A tyrosine on a helix, next to a strand bearing two phenylalanines, sat at the center of the modelled binding site, with charged residues around the rim. The target was a DNA-binding response regulator from Bacillota, or possibly one domain of it.

Target sequence: MRKMVLDMQSGIHAHNMERMLMQKLEDYQVVISESPDSTAEWCKVHSPDVLLMEVKAYSPWMFSERMEIREKLRQSNPDCRIILFVDDESDYDLTEHVRQAKREGLIDAFLFGSVSENYFASVVDSV

Starting minibinder, 63 residues: SRPRFSPQRLIDALGEGSAVDLLLFDPEQIEELAKGFSPEHRAQLERLRERNRPKVEARRAAQ

The predicted pose of the binder on its target:
Amino acid sequence: MRKMVLDMQSGIHAHNMERMLMQKLEDYQVVISESPDSTAEWCKVHSPDVLLMEVKAYSPWMFSERMEIREKLRQSNPDCRIILFVDDESDYDLTEHVRQAKREGLIDAFLFGSVSENYFASVVDSV
Amino acid sequence: SRPRFSPQRLIDALGEGSAVDLLLFDPEQIEELAKGFSPEHRAQLERLRERNRPKVEARRAAQ
């Protein structure tokens, strides 16, 4: 049984993603974080295997703010895998920050909003 | 620990209609996912790449 904490800008999108993940991945549980401010503490409480965080070009979902959460997790949840998600991949600066973070080993994987459910599930299972 | 990852799921995803974007823009992550592929799955991946090469090259040239 694997557990994910999901931190998305939109609650509707978070619930849709939860539904898709539970359908595609048989032994997964998803817990939705209510806001970026609570995500690190939510991870302490739930001890997830994976944290998936959406990144936006604006607060409080900016790349730098997500990296602050990453730093907290490396201390409190060192075995937790981190996936960054960008819904609008046409933002070149944002997507390049995310790709570079993966190259540097700061995160374990990334996903963009245009990928299929099968690819999404493949990446999640791989981390 | 025991792999959760399904090479066949990735192969199926790359055979879907959105594969050109993945092959053009995410080649590094695809290669990382494919590290543990059997020779058979590796061959399938390479066939998908070759099949899509004209579309990828056309998409690259349009940029």

All structures and outcomes described here are a model's predictions, plausible but untested by experiment. Each step mutated the parent sequence, meaning the best design up to that point.

Step 1 made Q29->V in the binder's third helix, and predicted affinity fell sharply. The glutamine had rested against target F110 and hydrogen-bonded to both its backbone and the central tyrosine, Y119. With valine, the model found no reliable placement for the binder, plausibly because this short, nonpolar side chain could make neither bond.

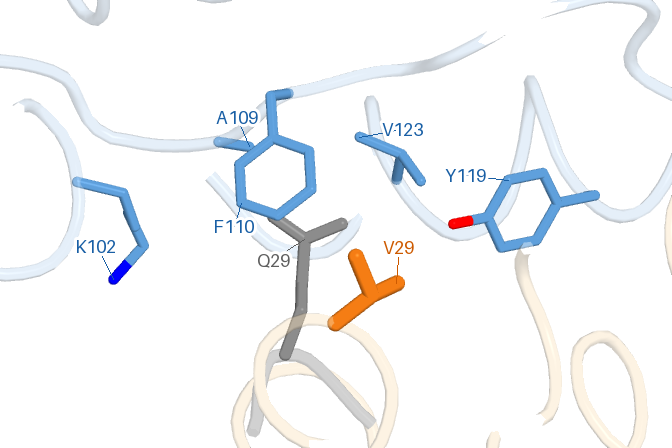
Binder Q29->V, with the old side chain in gray, the new one in orange, and target residues including F110 and Y119 in blue. Dashes in these pictures mark polar contacts in a single prediction; the text follows the consensus of the predictions, so the two can differ.

In step 2, D26->E left predicted affinity about level, and the parent sequence was kept. The aspartate, in the loop between the binder's second and third helices, had formed a salt bridge with target R99 and touched F110 and F112. Glutamate, one carbon longer, kept both phenylalanine contacts but exchanged the bridge for packing and a hydrogen bond with target Y119, apparently an even trade.

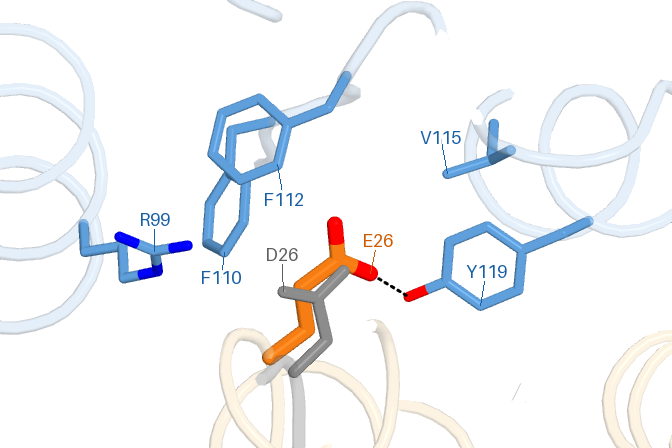
Binder D26->E with target R99, F110, F112 and Y119.

Step 3 combined R9->Y, L10->S and Q29->R, and came out far behind in the prediction. In the binder's first helix, R9 had paired with target D125 and hydrogen-bonded to the K24 backbone, while L10 had leaned on target Y119. The Q29 hydrogen bonds were also at stake. No convincing complex emerged, and the loss could not be assigned to one mutation.

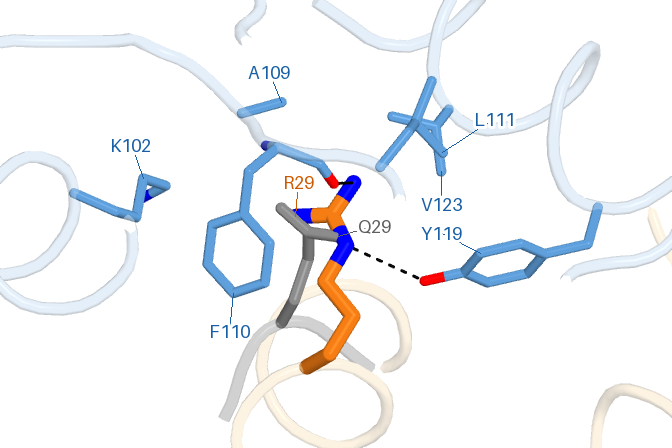
Binder Q29->R with target K102, F110 and Y119.

The mutations of step 4, F5->L, R9->Q and L33->M, were strongly disfavored by the calculation. Binder F5, in the opening loop, had covered target S122 and S126, and binder L33, in the third helix, had met target Y119 and V123. Both positions stayed hydrophobic, whereas glutamine removed the charge facing target D125. The binding geometry became uncertain, and any of the three could have contributed.

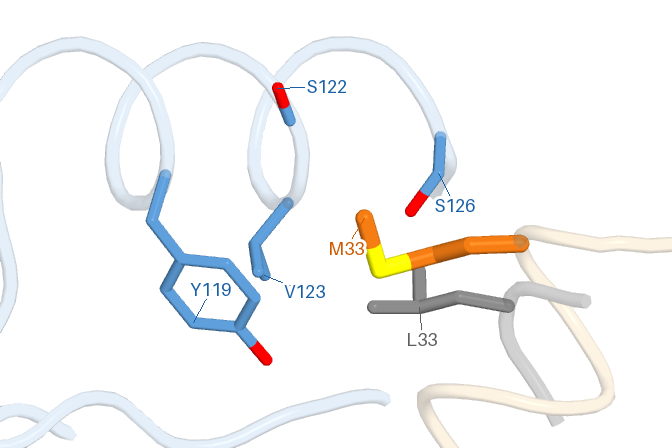
Binder L33->M with target Y119, S122, V123 and S126.

With L10->Q alone in step 5, predicted affinity fell. The leucine had packed against target Y119 while its backbone hydrogen-bonded to S122. The variant had no dependable pose, but since glutamine offers the same backbone, the likelier problem was a polar amide beside the aromatic ring.

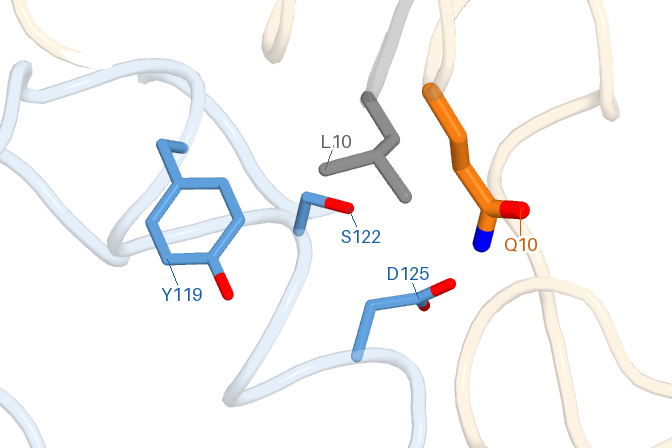
Binder L10->Q with target Y119, S122 and D125.

Step 6 introduced E32->K in the binder's third helix and came out far behind in the prediction. The glutamate had made a salt bridge with target K102. Lysine would set one positive charge against another, which may explain why the model could no longer settle the binder on the site.

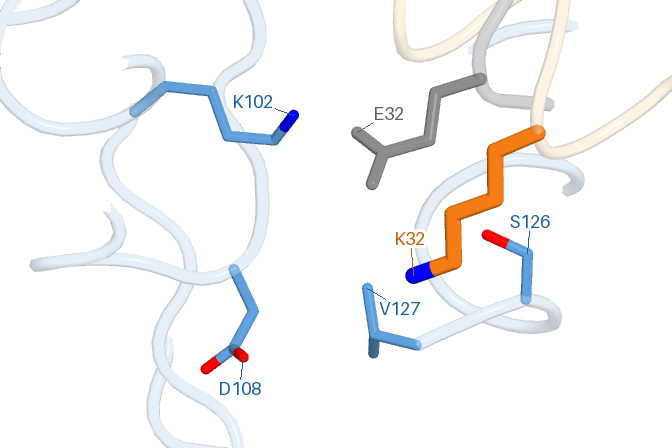
Binder E32->K with target K102, D108, S126 and V127.

Step 7 tried E32->H, which the calculation disfavored, though less heavily than lysine. The placement was again unreliable. Mostly neutral histidine would give up the bridge to target K102 without adding much repulsion, so the two results together suggested a preference for negative charge here.

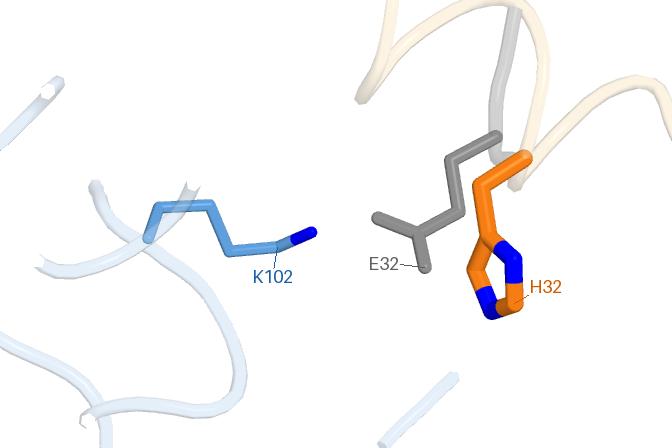
Binder E32->H with target K102.

In step 8, F25->Y, E28->Y and L33->H went in together, and predicted affinity fell steeply. Binder F25, in the second helix, had only grazed target R99, while binder E28, in the third, had formed a salt bridge with target R103. The set removed that charge and put a polar ring where leucine had met target Y119 and V123. No clear complex formed in the model, and the effects could not be separated.

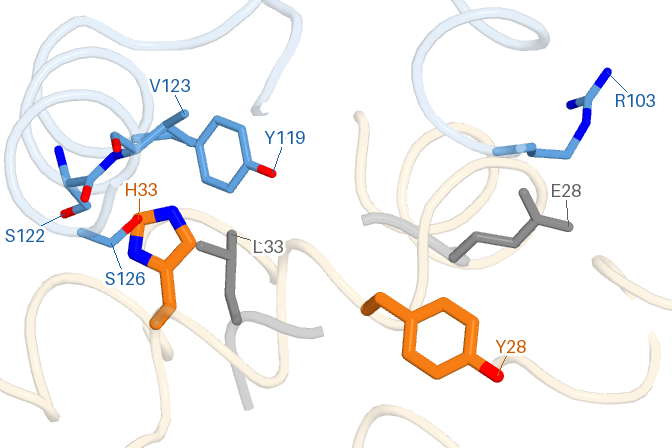
Binder L33->H and E28->Y with target R103, Y119 and V123.

Step 9 made E28->G on its own and came out behind in the prediction. Glycine could not pair with target R103, and it also tends to loosen helices. Either effect might account for the poorly defined pose.

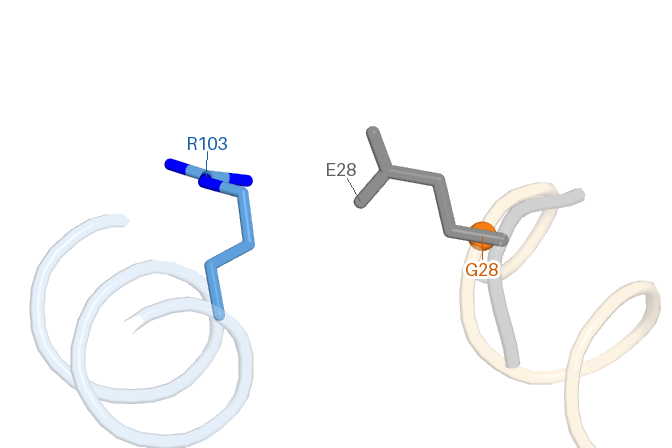
Binder E28->G with target R103.

For step 10, the mutations were A13->L, L22->Y and D26->M, and the calculation strongly disfavored them. Binder A13, in the first helix, had fitted against target N118 and Y119, and binder L22, in the second, against target V115 and Y119. Enlarging both may have crowded the tyrosine, while methionine gave up the charge facing target R99. Without a trustworthy structure, these remained guesses.

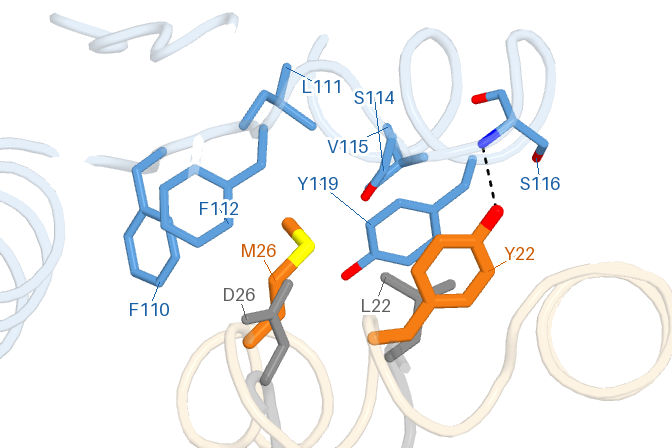
Binder D26->M and L22->Y with target F110, F112, V115 and Y119.

Step 11 made L22->A, and predicted affinity rose sharply. Alanine lost the leucine's contact with target V115 but still touched Y119, and binder L14 now reached that tyrosine too. Binder R4 gained contact with target Y28 and a hydrogen bond to the target's E26 backbone. Meanwhile, binder Q29 lost its hydrogen bond to target Y119, and binder R9 its packing against target S122. The smaller side chain may have let the helices settle better around the tyrosine, although the contacts alone did not explain so large a gain. This design became the parent sequence.

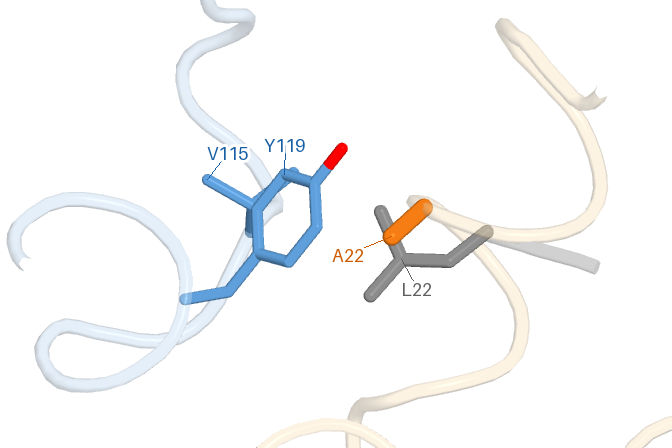
Binder L22->A with target V115 and Y119.

In step 12, F25->I came out behind in the prediction. In the new parent sequence, the phenylalanine lay against target E89 and F112, with its backbone hydrogen-bonded to R99. Isoleucine kept that bond and the F112 contact but no longer reached E89, suggesting that the broad ring covered this patch better.

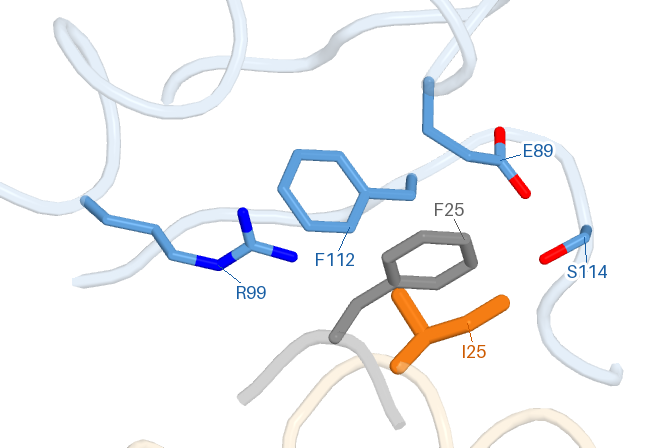
Binder F25->I with target E89, R99 and F112.

Step 13 brought in three aromatics, R4->F, R9->Y and F25->W, and predicted affinity fell a long way. Binder R4 had stretched along target R2, Y28 and D125, and binder R9 had held the salt bridge to D125. The model could not place the variant with any certainty. Losing both arginines near an acidic residue was one possible cause, and the bulk of tryptophan another.

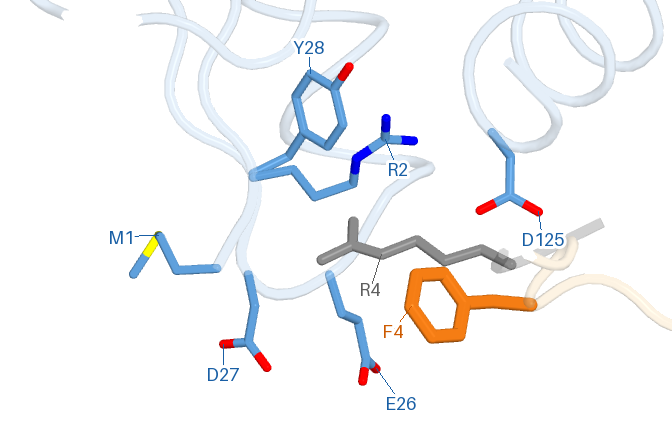
Binder R4->F with target R2, E26, D27, Y28 and D125.

Step 14 combined A19->G, D26->M and R51->E, and the calculation favored the result. Binder D26 had by now been touching only target F110, whereas methionine spread across F110, L111, F112, V115 and Y119. Binder S18 gained a hydrogen bond to the target's S116 backbone, and binder L10 packed against target S122, though R4 lost the contacts it had gained in step 11.

Binder positions 19 and 51, in the second and fourth helices, made no lasting contact with the target before or after. A flexible nonpolar chain on a hydrophobic patch was therefore an appealing explanation, but the methionine was never introduced alone, and it had also been part of the disfavored set in step 10. All three mutations joined A22 in the parent sequence.

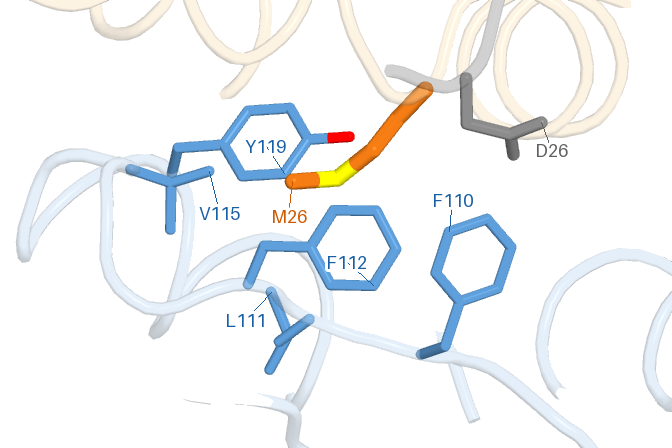
Binder D26->M with target F110, L111, F112, V115 and Y119.

With R9->D in step 15, predicted affinity fell sharply. Arginine had bridged to target D125, hydrogen-bonded to the K24 backbone and touched S122, but aspartate held no stable contact. It was probably too short to reach and repelled by D125. Binder F5 shifted from target S126 toward L25, A121 and S122, evidently without making up the loss.

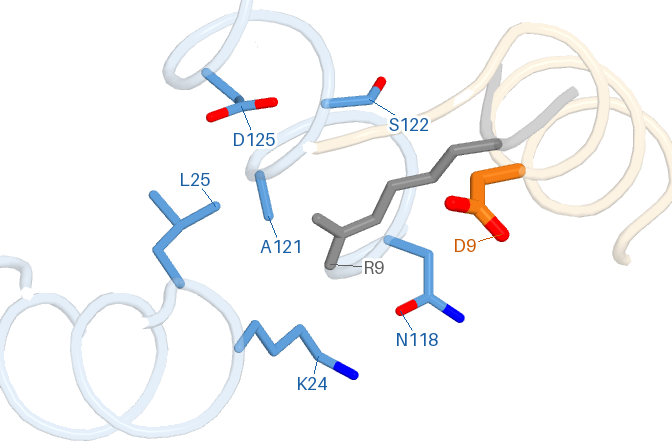
Binder R9->D with target K24, S122 and D125.

Step 16 made M26->L, which came out about even in the prediction, so methionine stayed. Leucine kept contact with target F110, F112 and Y119 but lost L111 and V115. Binder Q29 recovered its hydrogen bond to target Y119, while binder S18 lost its bond to target S116. These changes seemed roughly to cancel.

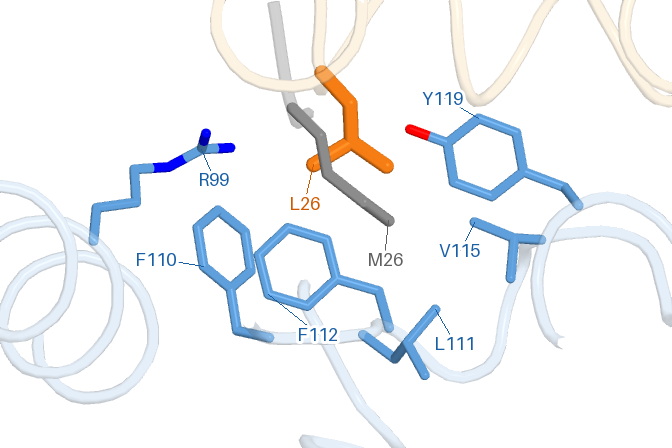
Binder M26->L with target F110, L111, F112, V115 and Y119.

The best design overall was that of step 14, carrying A19->G, L22->A, D26->M and R51->E. It came out far ahead of the starting binder in the prediction, with a confidently modelled interface.

Final sequence: SRPRFSPQRLIDALGEGSGVDALLFMPEQIEELAKGFSPEHRAQLERLREENRPKVEARRAAQ

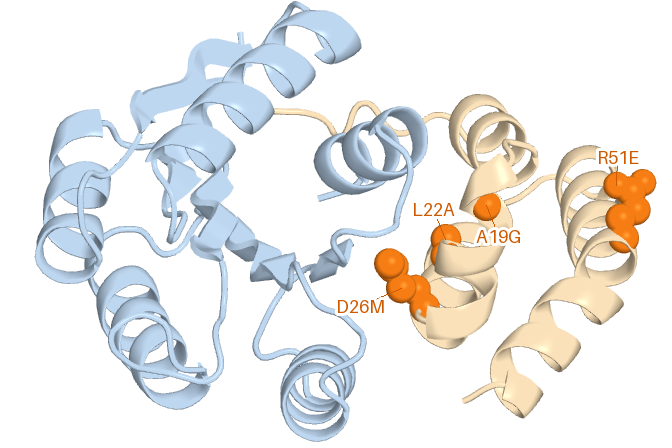
The whole final complex, with the target in pale blue, the binder in pale orange, and side chains that differ from the start as orange spheres.

Against this target, the predictions favored a close nonpolar fit around Y119, supplied by binder L10, A13, L14, A22, M26 and I30. Binder position 22 did much better with alanine than leucine, and position 10 better with leucine than glutamine. Over target F110 and F112, methionine and leucine served about equally at binder position 26. Beside it, phenylalanine was preferred to isoleucine at 25, and glutamine, able to bond to the target's F110 backbone, was strongly preferred to valine at 29.

At the rim, the calculation favored complementary charges: binder R9 with target D125, binder E28 with target R103, and binder E32 with target K102. Reversing the charge at binder position 9 or 32 was heavily disfavored, and removing it at 28 or 32 also lowered predicted affinity. Every set that changed three interface residues at once came out far behind, so the predictions supported keeping these polar anchors while adjusting the fit around the tyrosine.